Nanobody variants against a plant glucose-6-phosphate 1-epimerase

The site addressed here on glucose-6-phosphate 1-epimerase, from a flowering plant (Mesangiospermae), posed a problem of mixed chemistry. Its strands presented aromatic and aliphatic side chains alongside polar and charged groups, and covering such a surface strips water from both kinds at once. A nanobody was varied against it, each step starting from the current lead, the best design up to that point. Nothing was measured, and all structures and effects on binding were model predictions. Residues are numbered sequentially along each chain, with no antibody numbering scheme.

Target sequence: MTYRFEFRLRVALGPKGDLFLTSRIRNTNTDGKPFSFTFAYHTYFSVSDISEVRIEGLETMDYFDNLKGKERFTEQGDALVFESEIDKVYLDTPPKIAIIDHEKKRTFVLRKDGLPDAVVWNPWERRSKTILDFGDEEYKHMLCVEPAAVEKPITLKPGEEWKGRLELSAVPSSYYSGQLDPDKVLHG

Starting nanobody: QVQLVESGGGMVQPGGSLRLSCAASIWTFRTFAMSWVRRAPGKGPEWVSTISVFIETTNYADSVKGRFTISRDNAKNTLYLQMNSLKPEDTALYYCAALGLVNVPEHWGQGTQVTVSS

In silico complex, binder last:
């Protein structure tokens, strides 16, 4: 299939080292044909020890579990912690997600717009051994939290534009319970 | 470099079955939507099937619906096409493709030949 489209990516760094990504896709077809697509920022976070990391902001969200036949479940925990492989697609999440690295006392704050879903992935030990060009121990120091529009594909008519936005911040974690600055993380 | 290698083609009688495989050489395979495209002798490319990322929604050309099944195994970096009830018009060189932005193919394999004849 042949599509005519314009893609624009803006990358900006803030004075405190925050990262801002803005993606725009516009259908430039002149023949009246719409097209559909999915989108994700494949963001890989460097963490000190995955077993000391937790994710907040996904409580009560539905997800598809790719390790359990892609069945739909609801997150039961107050936070996501890592004890084994995880490959989950969280649906229609809040715009703010926090990745708390307890060992470094650092929290990554992810804010997203135009990207209703979030994929959480860590291959763990067994899966890592099956992946080409991936060190067997690298899973300990990485985590994917990928803002996405994948449950419902984006459809653009000629002249229409989709905008997706991601803001990444790294802040000190000042709370033992994993609470961040509430104004920046879980409450608008 | 993404390298895609198809296999599983061959000669089969009408009504028979084949399973095609496409092995990918990149660990980020899980992040690519994937397609099968075929080219019959003397004809242009014809889209066969697509499987999306993460949710893995499948779509098929009308000519193959109900007979072909696309699937993927992200742990093995492999895409599959199960082809049942094969017809002479399915004879073609079958390519796998990794899709980029707005489902535009970015990487292609070299193809595997499928021949359906009596």
């Amino acid at each position: 299939m042949t599509y005519r489209f314009e893609f624009r990516l803006r990358v900006a760094l803030g004075p405190k080292g925050d990262l801002f990504l803005t993606s725009r896709i516009r259908n430039t077809n002149t023949d009246g044909k719409p097209f559909s697509f999915t989108f994700a920022y494949h963001t890989y976070f460097s963490v000190s020890d995955i077993s000391e990391v937790r994710i907040e902001g996904l409580e009560t969200m539905d997800y598809f579990d790719n390790l359990k036949g892609k069945e739909r479940f609801t997150e039961q925990g107050d936070a996501l912690v890592f004890e084994s492989e995880i490959d989950k697609v969280y649906l229609d999440t809040p715009p703010k997600i926090a990745i708390i690295d307890h060992e470094k006392k650092r929290t990554f704050v992810l804010r997203k717009d135009g990207l209703p879903d979030a994929v959480v992935w860590n291959p763990w030990e067994r899966r890592s051994k099956t992946i080409l060009d991936f060190g067997d121990e690298e899973y300990k120091h990485m985590l994917c939290v990928e803002p996405a529009a994948v449950e419902k594909p984006i459809t653009l008519k000629p002249g229409e534009e989709w905008k997706g936005r991601l803001e990444l911040s790294a802040v000190p974690s000042s709370y033992y319970s994993g609470q961040l600055d509430p104004d920046k993380v879980l409450h608008g | 470099q993404v390298q895609l290698v198809e296999s599983g083609g061959g000669m089969v009688q009408p009504g028979g079955s084949l399973r095609l495989s496409c092995a990918a050489s990149i660990w980020t395979f899980r992040t690519f939507a994937m397609s099968w495209v075929r080219r019959a002798p003397g004809k242009g490319p014809e889209w066969v099937s697509t499987i999306s990322v993460f949710i893995e929604t499948t779509n098929y050309a009308d000519s193959v619906k109900g007979r072909f099944t696309i699937s993927r195994d992200n742990a093995k970096n492999t895409l599959y096409l199960q082809m049942n009830s094969l017809k002479p018009e399915d004879t073609a060189l079958y390519y796998c493709a990794a899709l980029g932005l707005v489902n535009v193919p970015e990487h292609w394999g070299q193809g595997t030949q499928v021949t359906v004849s009596s």

In the starting model, Trp27 of the binder's CDR1 lay against target Tyr44, Trp121, Ile131 and Phe134, while Arg30 paired with target Glu146. In CDR2, Phe54 and Ile55 met the surface around target Val150, and Glu56 paired with target Lys70. In CDR3, Leu101 and Val102 covered an aromatic patch around target Phe5.

The first step, Arg30Leu + Val102Phe, was computed to be strongly unfavorable. Arg30 had rested on target Trp121 and formed a salt bridge with Glu146, while Val102 had contacted target Tyr3, Phe5, Phe35 and Phe37. The variant could not be placed reliably, so lost charge pairing and crowding were only possible causes.

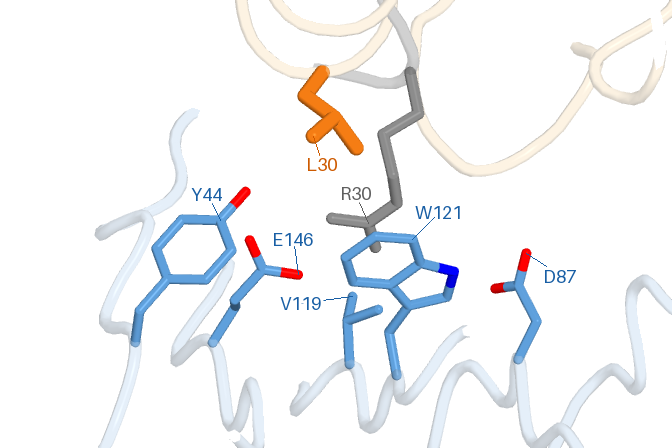
Arg30Leu is overlaid on the earlier pose near target Trp121 and Glu146, with the old side chain gray, the new one orange and target residues blue. Dashes in these pictures mark polar contacts in a single prediction; some don't hold up in repeat predictions, and the text doesn't count them.

With Leu101Asp + Val104Ile, the nanobody was predicted to bind far more weakly, and its position became uncertain. Leu101 had sat among target Phe5, Phe7, Ile25 and Phe39, where burying a carboxylate would probably be costly. Val104 had only grazed the target, but its share in the result was not separated.

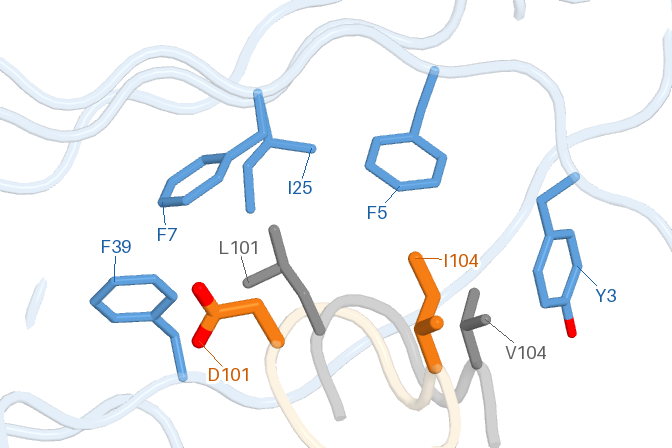
Leu101Asp + Val104Ile is shown with target Tyr3, Phe5, Phe7, Ile25 and Phe39.

Val104Gly was computed to be highly unfavorable and left no dependable binding geometry. The valine's faint contact with target Tyr3 and Phe5 did not explain so large an effect. Glycine may have made CDR3 too flexible to hold its shape.

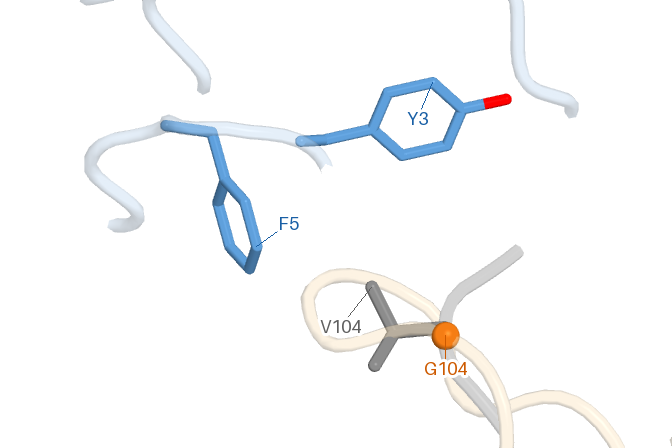
Val104Gly is overlaid on the earlier pose beside target Tyr3 and Phe5.

Phe54Tyr + Leu101Ile was predicted to bind more tightly and became the current lead. Tyr54 kept the ring's contacts with target His42, Val119 and Val150 and added hydrogen bonds to His42 and Glu146. Ile101 retained target Phe5, Phe7 and Ile25 but lost Phe39, while binder Val104 settled against Phe5. A hydroxyl satisfying polar groups beside the ring was a plausible source of the gain, although neither mutation was made alone.

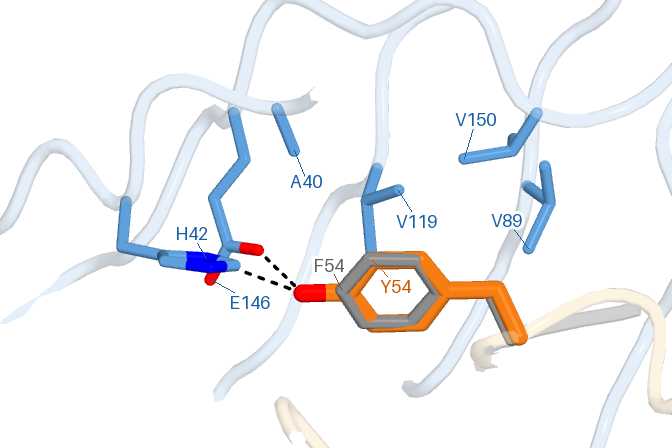
Phe54Tyr is shown with target His42, Val119, Glu146 and Val150.

The next step, Ile55Val + Asn103Phe, was computed to be strongly unfavorable, and no trustworthy complex emerged. Valine may have withdrawn some of Ile55's contact with target Phe64, Val150 and Glu151. Alternatively, a phenyl ring may not have fitted where Asn103 had skimmed target Tyr3, Ser36 and Phe37.

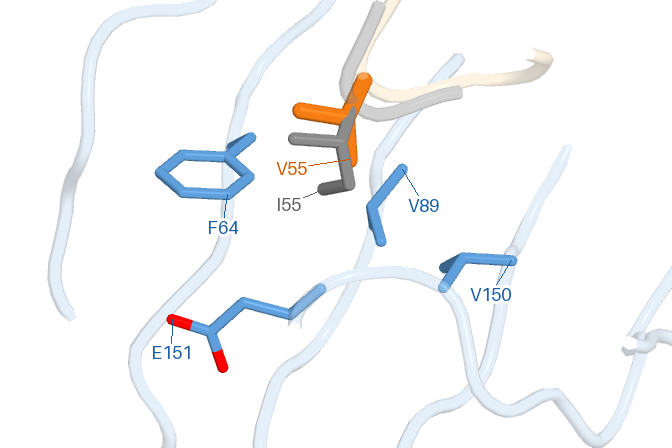
Ile55Val is shown with target Phe64, Val89, Val150 and Glu151.

For Arg30Tyr + Ile55Phe, much weaker binding was predicted, with no settled orientation. Tyrosine could not reproduce the salt bridge to target Glu146, and a rigid ring at binder position 55 may have fitted poorly between target Phe64 and Val150.

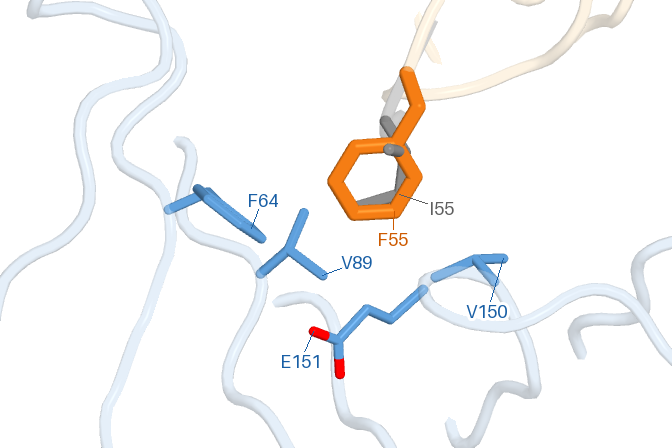
Ile55Phe is shown among target Phe64, Val89, Val150 and Glu151.

Trp27Phe + Val102Phe was computed to be very unfavorable. It shrank the ring that had spanned target Tyr44, Trp121, Ile131 and Phe134, and enlarged a residue already surrounded by target Tyr3, Phe5, Ile25, Phe35 and Phe37. No reliable structure was obtained, and either mutation could have been responsible.

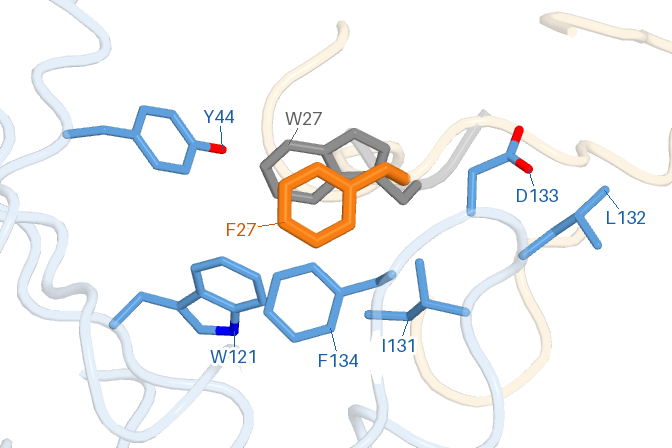
Trp27Phe is shown with target Tyr44, Trp121, Ile131 and Phe134.

The Arg30Asn + Glu56Gln variant was predicted to bind far more weakly and could not be positioned with confidence. Neutral amides replaced the binder's charged partners for target Glu146 and Lys70, suggesting that at least one of these salt bridges mattered.

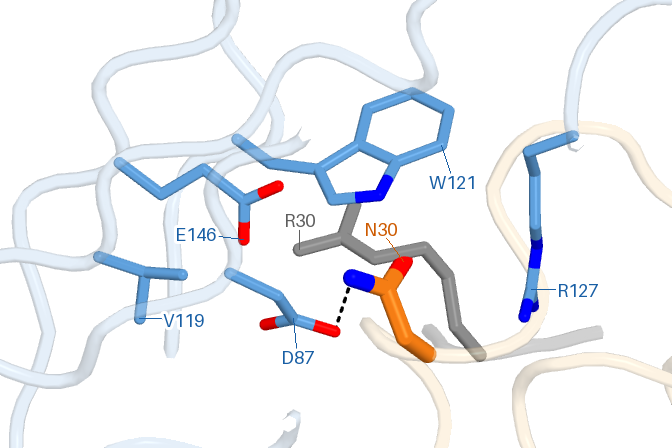
Arg30Asn is shown with target Asp87, Trp121 and Glu146.

Thr28Gln + Ile55Leu was computed to be favorable, and both mutations were carried forward. Thr28 had lacked a steady partner, whereas Gln28 hydrogen-bonded to target Tyr44 and lay against Trp121. Leu55 kept target Phe64, Val150 and Glu151 and also reached Val89. Elsewhere, binder Tyr54 gained a backbone hydrogen bond with target Asn66, while Trp27 lost contact with target Trp121, Ile131 and Phe134. Glutamine's reach, leucine's different branching, or both may have outweighed that loss.

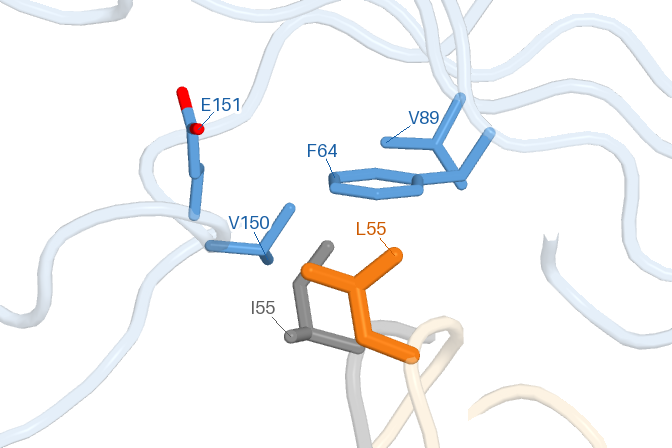
Ile55Leu is shown with target Phe64, Val89, Val150 and Glu151.

With Val53Glu, the design was predicted to bind more tightly, and it became the current lead. Valine had merely brushed target Thr38 and Val150. Glutamate formed a hydrogen bond to Thr38, and the neighboring Tyr54 gained packing against target Glu146. A longer side chain able to accept a bond from the threonine hydroxyl appeared to suit this position.

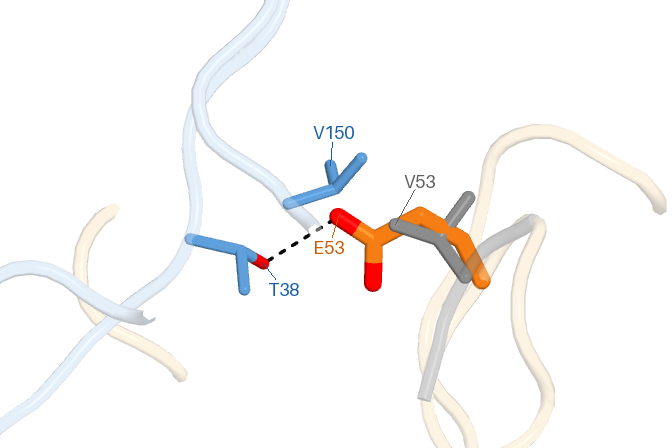
Val53Glu is shown beside target Thr38 and Val150.

Arg30Trp + Thr31Gln was computed to be strongly unfavorable, leaving the bound arrangement unresolved. A bulky neutral indole replaced the arginine beside target Trp121 and Glu146, and a longer amide replaced the threonine against target His42. Lost charge or added bulk could each have contributed.

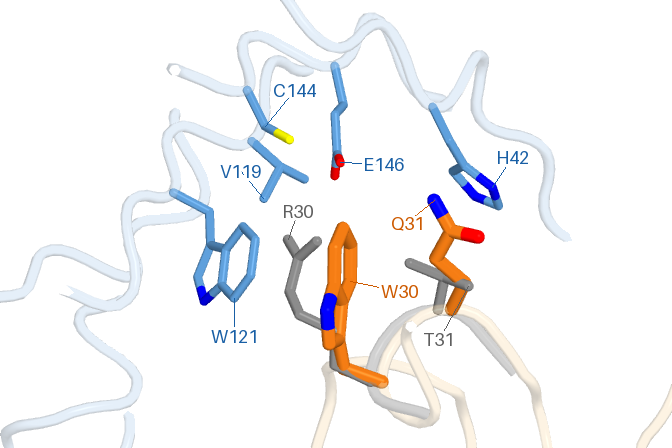
Arg30Trp + Thr31Gln is overlaid on the earlier pose near target His42, Trp121 and Glu146.

Tyr54Trp + Val104Met was predicted to bind much more weakly and yielded no credible placement. Tryptophan lacked the hydroxyl that presumably linked Tyr54 to target His42 and Glu146, and it needed more room. Methionine may also have disturbed CDR3 where Val104 had met target Phe5.

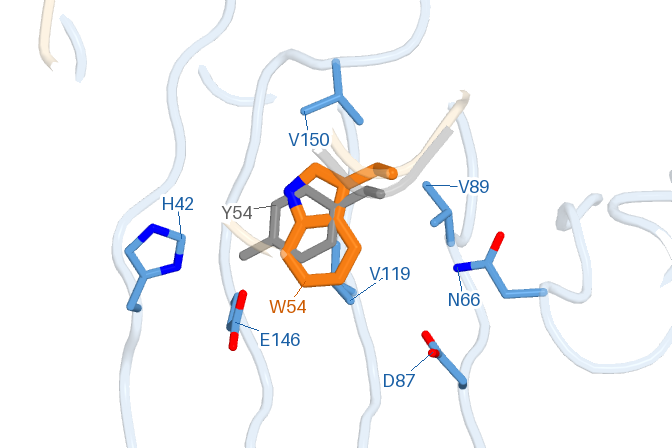
Tyr54Trp is shown with target His42, Asn66, Val119, Glu146 and Val150.

Val102Leu was computed to be unfavorable. Leucine preserved the backbone hydrogen bond with target Tyr3 and the contacts with Phe5, Ile25, Phe35 and Phe37, but no longer packed against Tyr3. Binder Ile101 also lost target Phe5. The larger side chain seemed to unsettle its neighbor, suggesting that shape mattered here as well as hydrophobicity.

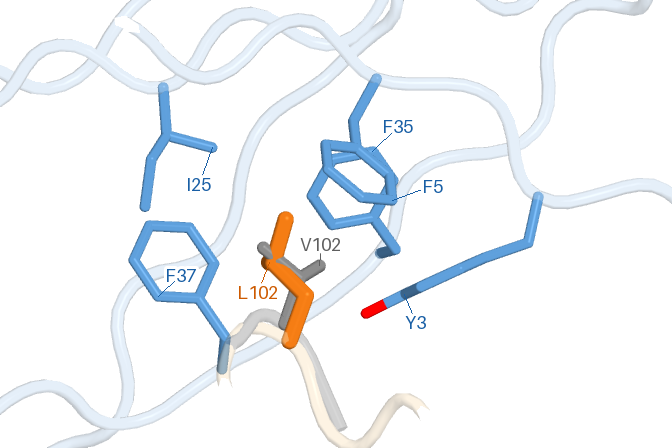
Val102Leu is shown among target Tyr3, Phe5, Ile25, Phe35 and Phe37.

Arg30Asn, made alone, was predicted to bind far more weakly, with no well-defined complex. This step isolated the arginine's importance. Short, neutral asparagine could not form the salt bridge to target Glu146 and probably covered less of Trp121, a reading consistent with every earlier variant that had removed the charge.

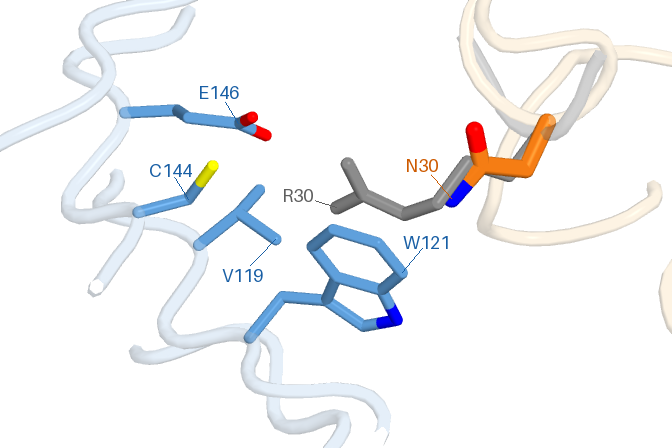
Arg30Asn is overlaid on the earlier pose near target Val119, Trp121, Cys144 and Glu146.

Tyr54Phe + Ile101Phe was computed to be unfavorable. Phe54 kept the backbone bond with target Asn66 but lost the hydrogen bonds to His42 and Glu146 and the contact with Val150. In the current lead, Ile101 touched target Phe5, Phe7, Ile25 and once more Phe39, whereas Phe101 met only Phe7 and Phe39. Both the missing hydroxyl and the poorer packing were plausible causes.

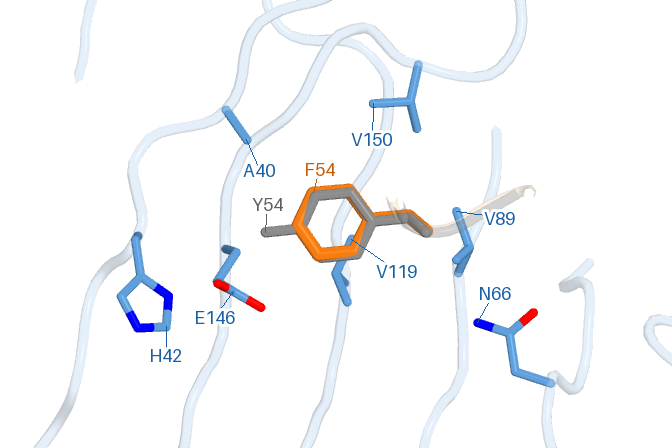
Tyr54Phe is shown with target His42, Asn66, Glu146 and Val150.

Weaker binding was predicted for Gln28Thr + Val102Met. Threonine gave up the contact with target Trp121, which binder Trp27 regained. Methionine touched the same target residues as valine but lost the backbone hydrogen bond with Tyr3. Binder Ile101 lost target Phe5, as it had with Leu102, which hinted at a shared cost of lengthening this side chain, although the mutation at position 28 may also have counted.

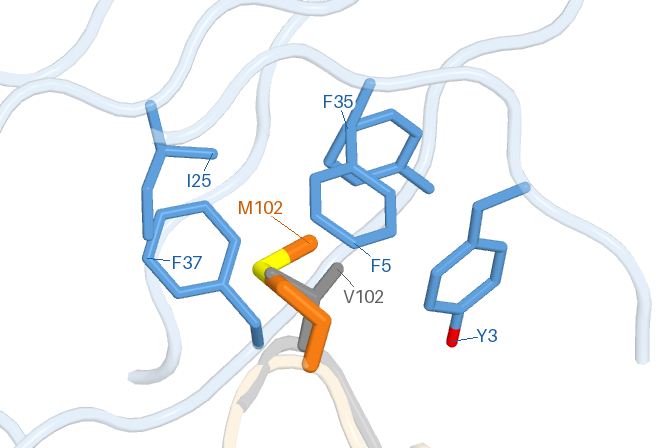
Val102Met is shown with target Tyr3, Phe5, Ile25, Phe35 and Phe37.

Trp27Phe + Leu55Thr was computed to be unfavorable. Trp27 by then lay along the target loop from Ile131 to Phe134, of which phenylalanine retained only Ile131 and Asp133. Thr55 kept target Phe64 and Val150 but lost Val89 and Glu151. Reduced coverage by either smaller side chain could have accounted for the result.

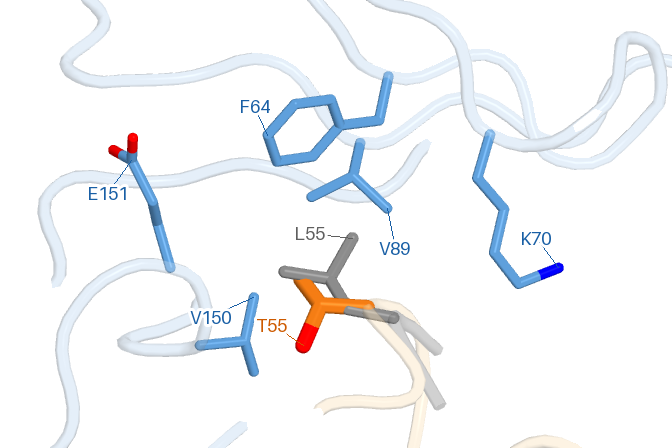
Leu55Thr is shown with target Phe64, Val89, Val150 and Glu151.

The best design overall therefore carried Thr28Gln + Val53Glu + Phe54Tyr + Ile55Leu + Leu101Ile. It was predicted to bind far more tightly than the start, and its interface was modelled with confidence. In that model, binder Gln28 still touched target Trp121 but no longer bonded to Tyr44, and framework Ala75 contacted target Arg127 and made a backbone hydrogen bond with Thr130.

Final nanobody: QVQLVESGGGMVQPGGSLRLSCAASIWQFRTFAMSWVRRAPGKGPEWVSTISEYLETTNYADSVKGRFTISRDNAKNTLYLQMNSLKPEDTALYYCAALGIVNVPEHWGQGTQVTVSS

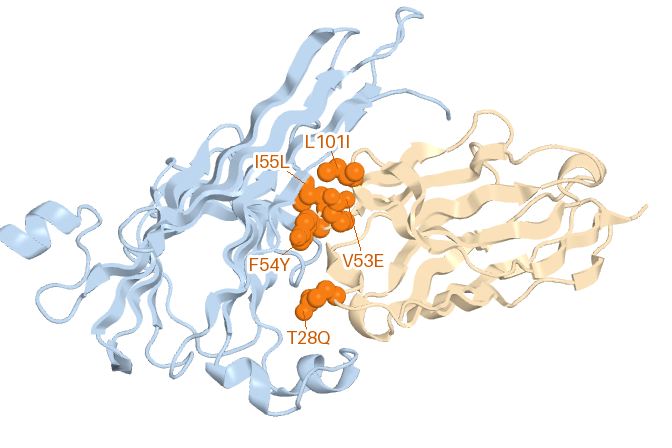
The final complex is shown with the target pale blue, the binder pale orange and the side chains that differ from the start as orange spheres.

Taken together, the predictions favored a binder that combined specific polar partners with closely fitted hydrophobic packing. Around target Glu146 and His42, they favored arginine at binder position 30 and tyrosine at 54, with glutamate at 53 to reach target Thr38. On the aromatic patch around target Phe5, they favored branched aliphatic residues: isoleucine at 101 and valine at 102 and 104. Binder Trp27, Gln28, Thr31, Leu55 and Glu56 completed the preferred loop contacts, although only positions 30, 53, 102 and 104 were tested singly. The predictions argued most clearly against removing Arg30, lengthening Val102 or placing glycine at 104. On the less direct evidence of paired mutations, they also disfavored a charge or an aromatic ring at 101, a ring without the hydroxyl at 54, a smaller ring at 27, and a smaller or aromatic side chain at 55.